Nanobody substitutions against an actinomycete NIPSNAP domain-containing protein

The binder covers a mostly helical surface of this NIPSNAP domain-containing protein from Actinomycetes, along with nearby strands and a loop. Every structure and binding effect here is a computational prediction, not a measurement.

Target: MTAYELRIYEAATGKMALLKDALRELAAPLMAEYGMRIAGLWSTTDDRVLYWVVEHHGTGDPDANWHGFHEDPRWTKGLAERTKGDSFVAGTQSIPLAGVAGFPPW

Starting nanobody: QVQLQESGGGLVQAGGSLRLSCAASGTISKIRVAGWYRQAPGKEREFVATITSSGKSYYADSVKGRFTISRDNAKNTVYLQMNSLKPEDTAVYYCAVSLDTGGGLDFDLAYWGQGTQVTVSS

Folding the sequences together gives this model.
Amino acid sequence: MTAYELRIYEAATGKMALLKDALRELAAPLMAEYGMRIAGLWSTTDDRVLYWVVEHHGTGDPDANWHGFHEDPRWTKGLAERTKGDSFVAGTQSIPLAGVAGFPPW
Amino acid sequence: QVQLQESGGGLVQAGGSLRLSCAASGTISKIRVAGWYRQAPGKEREFVATITSSGKSYYADSVKGRFTISRDNAKNTVYLQMNSLKPEDTAVYYCAVSLDTGGGLDFDLAYWGQGTQVTVSS
């Protein structure tokens, strides 16, 4: 069963490169172990906001996948070490997505 | 919104103990991740300890074995037990939390306390 969510991350001032690095190097590989794949990741042309789509696979629902990820020591310690308590984002939003009948999978 | 109130700081002799508390209040239902950070004068803020919603804890190497983080989810309160304190532990200690809003990455420790001073005399 596949579920999708759109995530919208406004980068904190001066943190976009660090945010992208953390997504690439830390988040994405670990998400894959918890049944989550980044199906697409874009920044706005002014490089201030990330729009990214998470695809949830496996038998768990999205809440279960995120819960496992949040409890993983590689994530929690790695996040704390990279951020040192500075937020990399100024705002976040999540929008659950459903496929539209008659349009192919993306 | 959410307010965090740290307490339990103070002056203690080297080798002593302190217990810090961080109580969350306001319109908040659940803390996902909580942490303690510290900043000494003239130094960068550094990570001390974090704890997840299930109670798994992680520590900076400099405090491992001496400090213990814990949480009481029913009271939305996080604790830091600090044993075998050293003068090098002298700093302002800050509590920070991210809230459970469902999924996502915790790049935002959205709420921070004002800090509590810990001074360890030699």
């Amino acid at each position: 069963m596949t579920a999708y969510e759109l995530r919208i991350y406004e980068a904190a001032t001066g943190k976009m490169a660090l945010l992208k690095d953390a997504l690439r190097e830390l988040a994405a590989p670990l998400m894959a172990e918890y049944g989550m794949r980044i199906a697409g990741l874009w920044s706005t042309t002014d490089d201030r906001v990330l729009y990214w789509v998470v695809e949830h696979h496996g038998t768990g629902d999205p809440d279960a996948n995120w819960h496992g990820f949040h409890e993983d020591p590689r994530w929690t310690k790695g996040l704390a070490e990279r951020t040192k308590g500075d937020s990399f984002v100024a705002g976040t939003q999540s929008i659950p997505l459903a496929g539209v009948a008659g349009f192919p999978p993306w | 919104q959410v307010q965090l109130q740290e307490s339990g700081g103070g002056l203690v002799q080297a080798g002593g103990s302190l217990r810090l508390s961080c109580a969350a209040s306001g319109t908040i239902s659940k803390i996902r991740v909580a942490g303690w950070y510290r900043q000494a004068p003239g130094k960068e803020r550094e990570f001390v300890a974090t704890i997840t919603s299930s109670g798994k804890s992680y520590y900076a190497d400099s405090v491992k074995g001496r400090f213990t983080i814990s949480r009481d989810n029913a009271k939305n309160t996080v604790y830091l037990q600090m044993n075998s304190l050293k003068p090098e532990d002298t700093a302002v200690y800050y509590c920070a939390v991210s809230l459970d809003t469902g999924g996502g990455l915790d790049f935002d420790l959205a709420y921070w306390g004002q800090g509590t001073q810990v001074t360890v005399s030699s």

Numbering is sequential along each chain, not by an antibody scheme. The binder's CDR3 lies among target aromatics including Tyr9, Trp66 and Trp75, and its CDR2 meets target Glu71. Each mutant is built on and compared with the working design, the best so far.

The first mutant combines S53G and G104L. Binder Ser53 hydrogen-bonds to target Glu71, as does the Gly104 backbone to target His70. In silico, affinity declines. No reliable pose emerges; a lost hydrogen bond or crowding at the former glycine could be responsible.

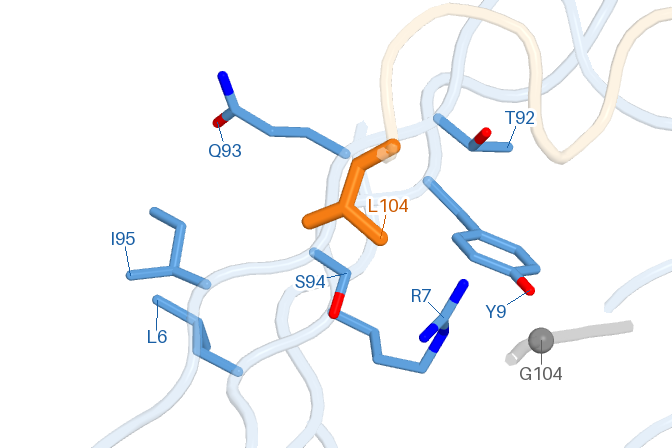
G104L laid onto the earlier pose near target Arg7 and Tyr9, with the old side chain gray, the new orange and target residues blue. Dashes in these pictures mark polar contacts in a single prediction; some don't hold up in repeat predictions, and the text doesn't count them.

D108E and A110R alter CDR3, where Asp108 rests against target Val89 and Ala110 has no stable contact. The predicted verdict is an improved binder, and both are kept. Glu108 only grazes target Ser87 and Val89, and Arg110 finds no steady partner. Elsewhere, binder Tyr59 and Asp61 engage target Lys77 and binder Phe47 meets target Glu81, so the benefit may be indirect.

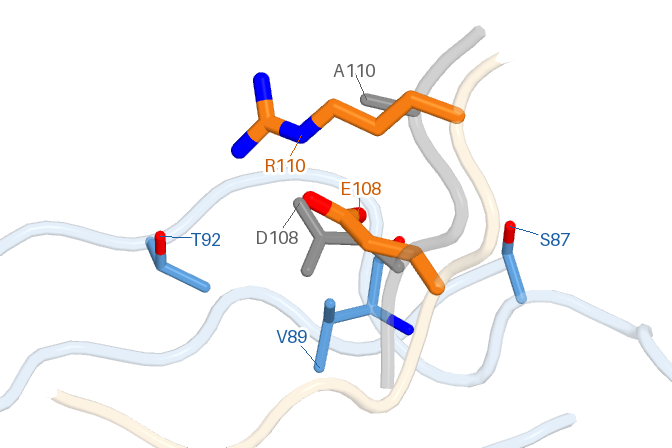
D108E and A110R with target Ser87, Val89 and Thr92.

R110T replaces that unpartnered arginine. In this model, it appears to leave the binder worse at binding. Thr110 also lacks a lasting contact, so the contacts do not explain the difference. Arginine stays.

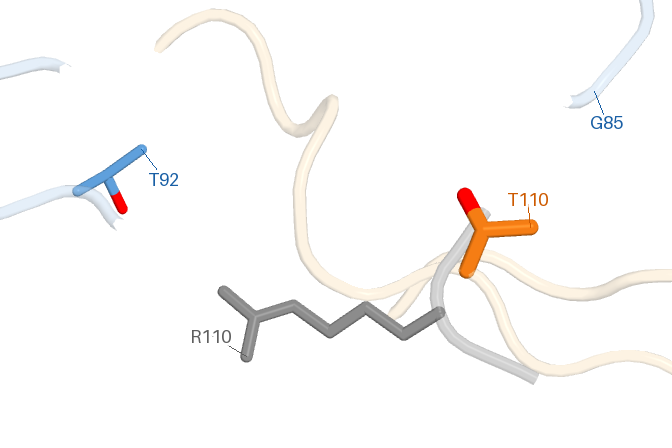
R110T with target Gly85 and Thr92.

Y59M, L105F and D106Q come together. The binder's Tyr59 backbone bonds to target Lys77, Leu105 nestles among target Tyr9, Leu23, Ala27, Trp52, Trp66, Phe69 and Trp75, and Asp106 brushes target Trp75. Placed in the working design, they shift predicted binding very unfavorably. No dependable pose results. Phenylalanine may overfill the leucine's pocket, though it is not tested alone.

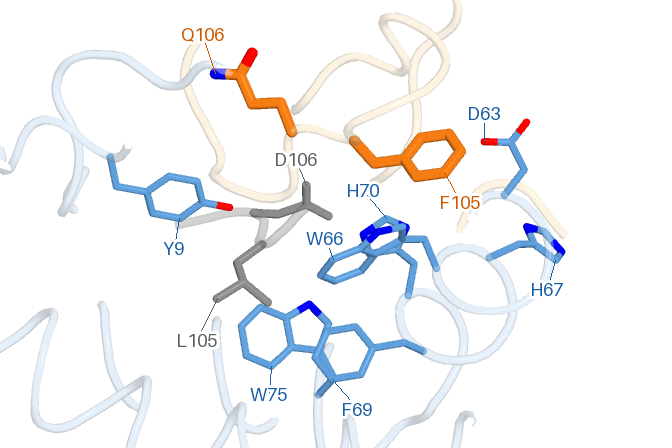
L105F and D106Q laid onto the earlier pose near target Tyr9, Trp66 and Trp75.

F107S removes a binder ring that sits against target Leu19, Ala22, Trp75, Leu79, Phe88 and Val89. It sharply impairs predicted binding, and the mutant cannot be placed with confidence. A small polar serine presumably leaves this hydrophobic pocket unfilled.

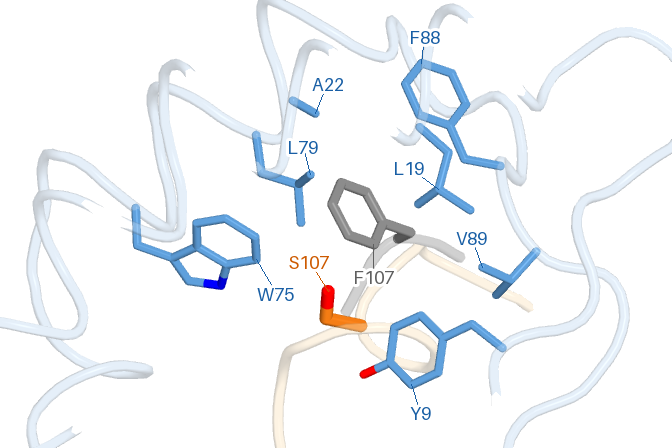
F107S laid onto the earlier pose among target Leu19, Trp75 and Phe88.

Y58E changes a CDR2 tyrosine that bonds to the target's Glu71 backbone and lies against its Pro73, Thr76 and Lys77. The mutant is probably a much better binder, by prediction, and becomes the working design. Glu58 retains only the contacts with Pro73 and Lys77. A negative charge near the lysine plausibly helps, although no salt bridge between them appears.

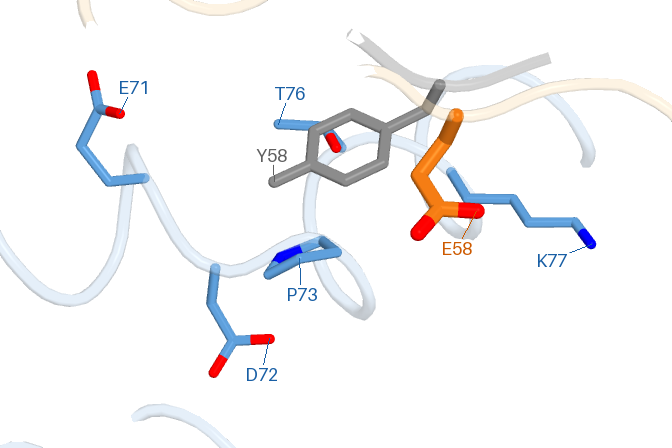
Y58E with target Glu71, Pro73, Thr76 and Lys77.

E58F and D106G replace that glutamate and binder Asp106, which now hydrogen-bonds to target Trp75 and touches target Leu79. Computed affinity falls steeply. Phe58 reaches target Thr76, but the salt bridge from binder Asp61 to target Lys77 disappears. Gly106 gives up the aspartate's contacts, and binder Leu105 loses some packing. Removing the charge near Lys77 may contribute.

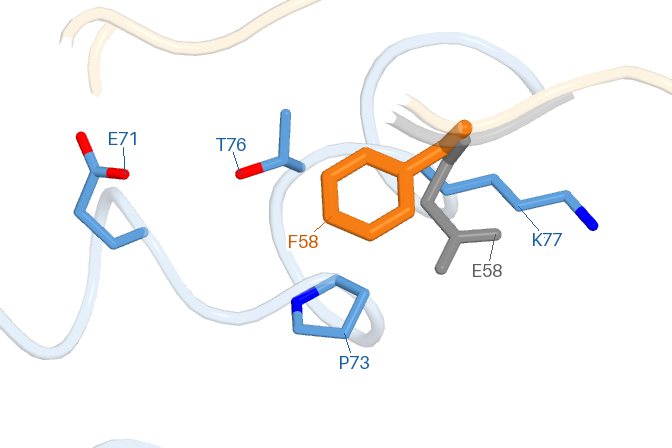
E58F with target Pro73, Thr76 and Lys77.

D106L and F107V change the same aspartate and the pocket-filling phenylalanine beside it. The model's verdict is a severely impaired binder. Leu106 lies against target Trp75 and Leu79 without a hydrogen bond, while Val107 hardly reaches Leu79. Valine is likely too short for the pocket.

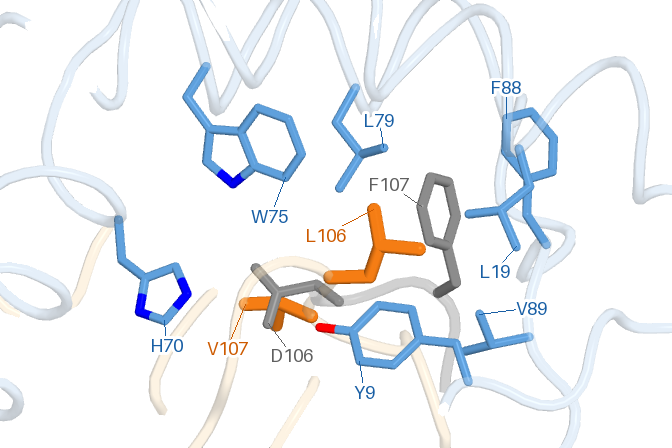
F107V and D106L near target Trp75, Leu79 and Phe88, with the old binder laid onto the new pose.

T52H, S54H and E58Q alter CDR2, where Thr52 and Ser54 hydrogen-bond to target Glu71 and Glu58 touches target Pro73 and Lys77. In this model, the mutant appears far worse at binding. Its pose is uncertain; bulky histidines could disrupt the bonds to Glu71, and glutamine removes the charge near Lys77.

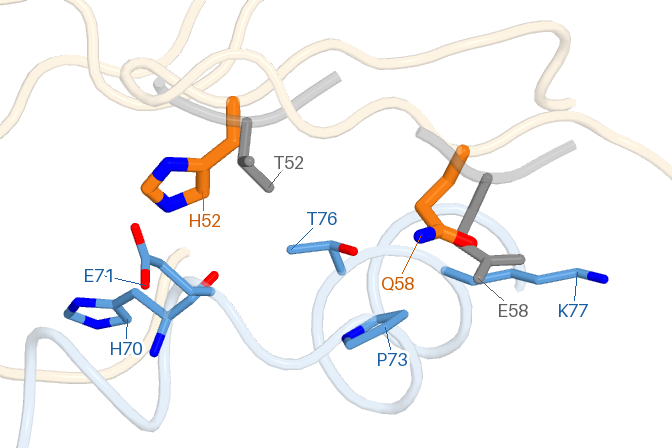
T52H and E58Q with target Glu71, Pro73 and Lys77.

S54N, G102N and L109V replace the binder serine bonded to target Glu71 and two residues that skim target His70 and Ser87, respectively. Together they shift predicted binding unfavorably. Asn54 touches Glu71 without bonding, and Asn102 grazes target Arg7 and Asp63. Val109 gains a backbone bond to Ser87 as binder Phe107 loses one. The missing bond to Glu71 is a possible cause.

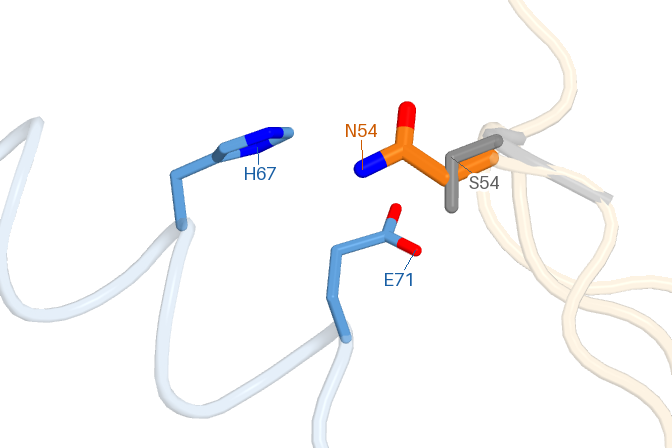
S54N with target His67 and Glu71.

D106G and F107L revisit the binder aspartate bonded to target Trp75 and the phenylalanine in the hydrophobic pocket. They barely move predicted binding and are not adopted. Gly106 loses that bond, and Leu107 packs only against target Leu79 and Val89. A new backbone bond from binder Leu105 to Trp75 may compensate. Since D106G is tolerated here, E58F looks the likelier cause of their earlier joint decline.

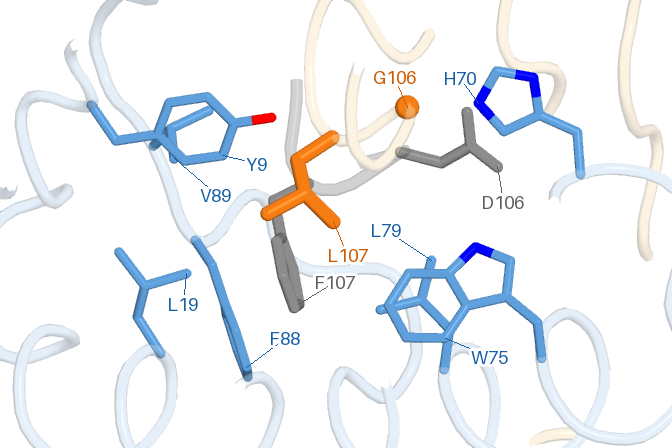
F107L and D106G with target Trp75, Leu79 and Val89.

G102E and F107L pair the same pocket substitution with one at binder Gly102, which lightly touches target His70. The prediction is probably a much worse binder. Glu102 has no stable contact, Leu107 fills part of the pocket, and binder Asp106 loses its bond to target Trp75. Glu102 might be repelled by acidic target residues nearby, or Leu107 might need glycine beside it.

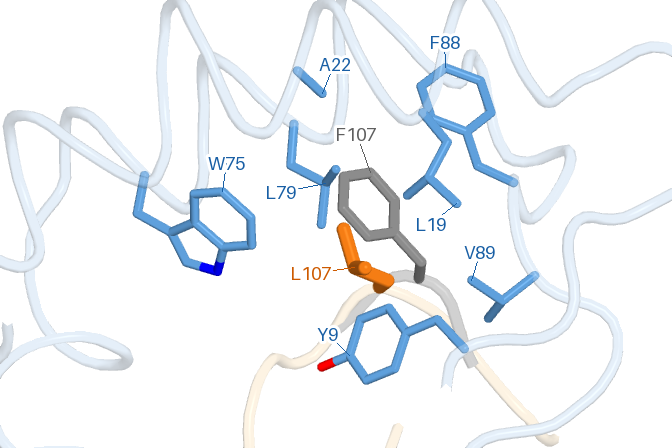
F107L with target Tyr9, Trp75, Leu79 and Val89.

R32W and S53P replace a CDR1 arginine lying against target His70 and a CDR2 serine bonded to target Glu71. In silico, affinity drops. Trp32 adds contact with target His67, but Pro53 scarcely meets Glu71. Proline cannot donate a hydrogen bond, which may matter even though binder Ser54 gains a backbone bond there.

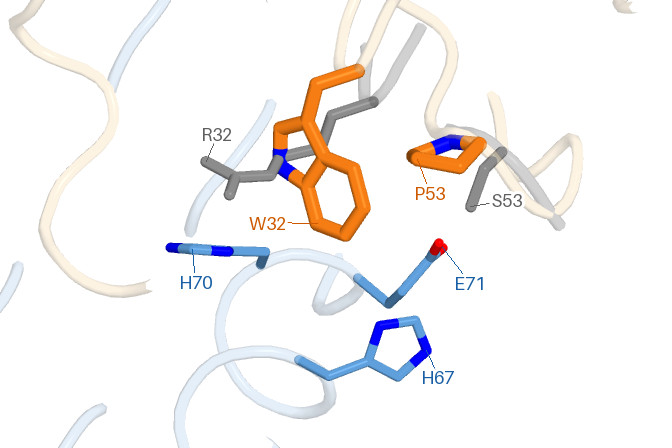
R32W and S53P with target His67, His70 and Glu71.

S53Y, G103R and E108S change that serine, binder Gly103, whose backbone bonds to target Arg7, and binder Glu108, now touching target Val89 and bonded to target Thr92. The computed verdict is an improved binder, and all three carry forward. Tyr53 holds target Glu71 through its backbone, and Ser108 bonds to target Ser87. Arg103 keeps the Arg7 bond, lies against target Trp66 and forms salt bridges with target Glu5 and Asp63. That charge pairing is an attractive explanation, but it is not isolated.

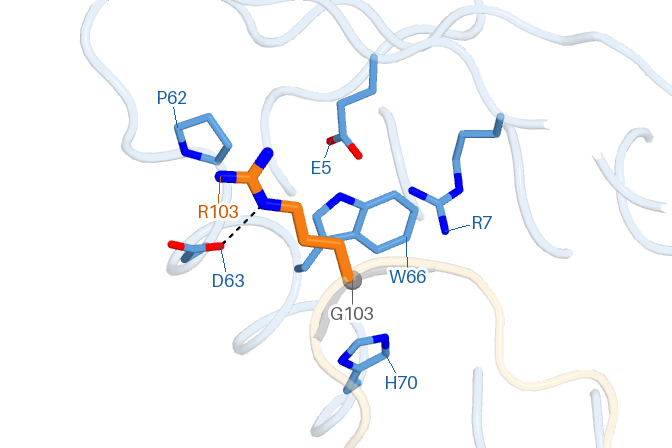
G103R with target Glu5, Arg7, Asp63 and Trp66.

E58Y, S98T and S108D replace the binder's glutamate beside target Lys77, a serine without steady contact, and the serine bonded to target Ser87. In this model, binding appears much worse. Tyr58 regains target Thr76, Thr98 has no stable partner, and Asp108 trades the Ser87 bond for contact with target Val89. The decline fits the earlier preference for glutamate over tyrosine at 58.

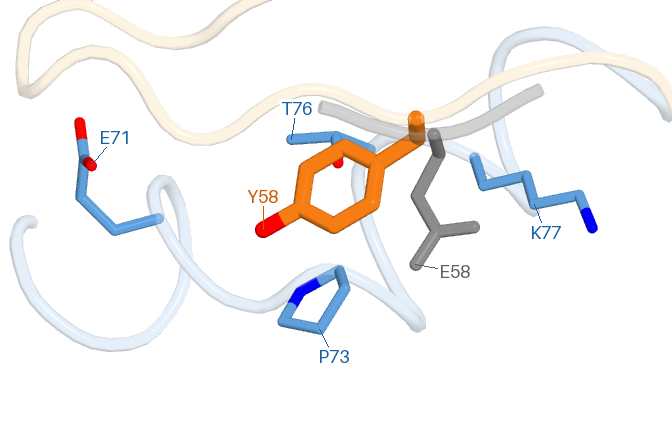
E58Y with target Pro73, Thr76 and Lys77.

Y59T and S108E change binder residues bonded to target Lys77 and Ser87, respectively. They leave predicted binding about where it was and are not kept. Thr59 preserves the backbone bond, which probably needs no particular side chain. Glu108 touches Ser87 without bonding, suggesting that bond is dispensable.

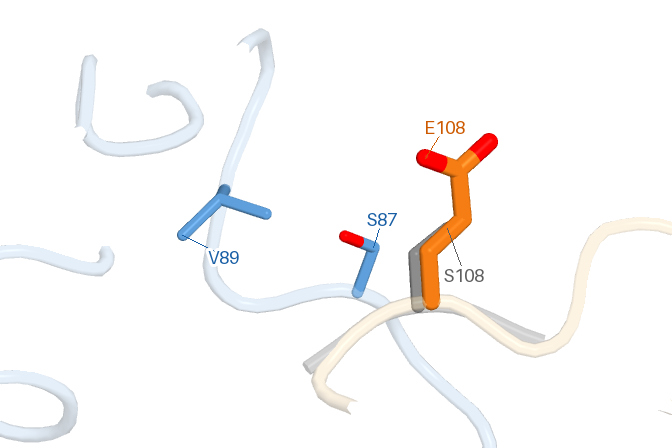
S108E with target Ser87 and Val89.

S54T and L109P replace the binder's Ser54, bonded to target Glu71, and Leu109, which brushes target Gly85. Predicted binding hardly moves, so the working design stands. Thr54 keeps a hydroxyl bonded to Glu71 and Pro109 rests on Gly85, perhaps offsetting lost bonds from binder Phe107 and Ser108 to target Phe88 and Ser87.

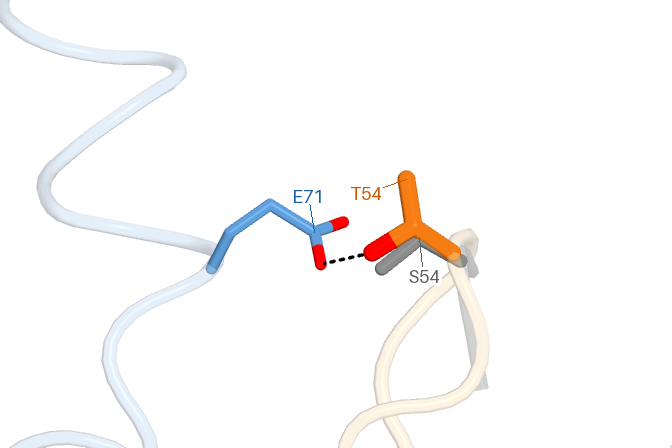
S54T with target Glu71.

The best design carries S53Y, Y58E, G103R, D108S and A110R relative to the start. It is predicted to bind far better, with a confidently modelled interface.

Final nanobody: QVQLQESGGGLVQAGGSLRLSCAASGTISKIRVAGWYRQAPGKEREFVATITYSGKSEYADSVKGRFTISRDNAKNTVYLQMNSLKPEDTAVYYCAVSLDTGRGLDFSLRYWGQGTQVTVSS

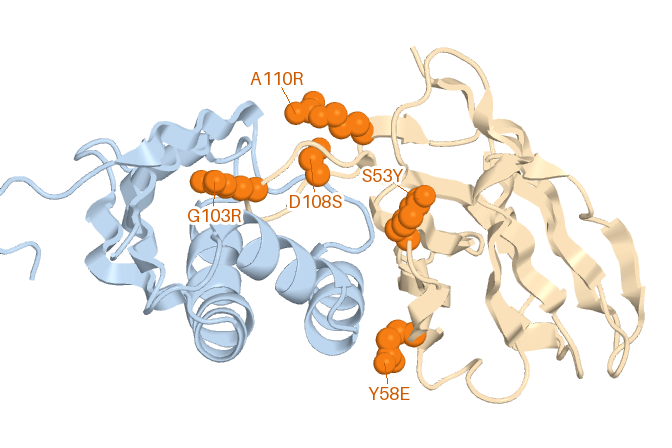
The final complex, with the target pale blue, the binder pale orange and side chains that differ from the start as orange spheres.

The predictions favor two hydrophobic anchors in CDR3: Leu105 in the target's aromatic pocket and Phe107 against target Leu19, Trp75 and Phe88. In CDR2 they favor small hydroxyl side chains at 52 and 54 for target Glu71, and glutamate at 58 which, like framework Asp61, sits by target Lys77. Arginine at 103 suits target Glu5 and Asp63, and arginine beats threonine at 110 for unclear reasons.

Serine at 107 and tyrosine at 58 are the clearest things to avoid. Evidence from combined substitutions also argues against valine at 107, phenylalanine at 58 or 105, histidines facing Glu71, glycine or proline at 53, and replacing Gly102 or Gly104. Leucine at 107 is tolerated only alongside Gly106 in these mutants, while binder positions 59, 108 and 109 appear more forgiving.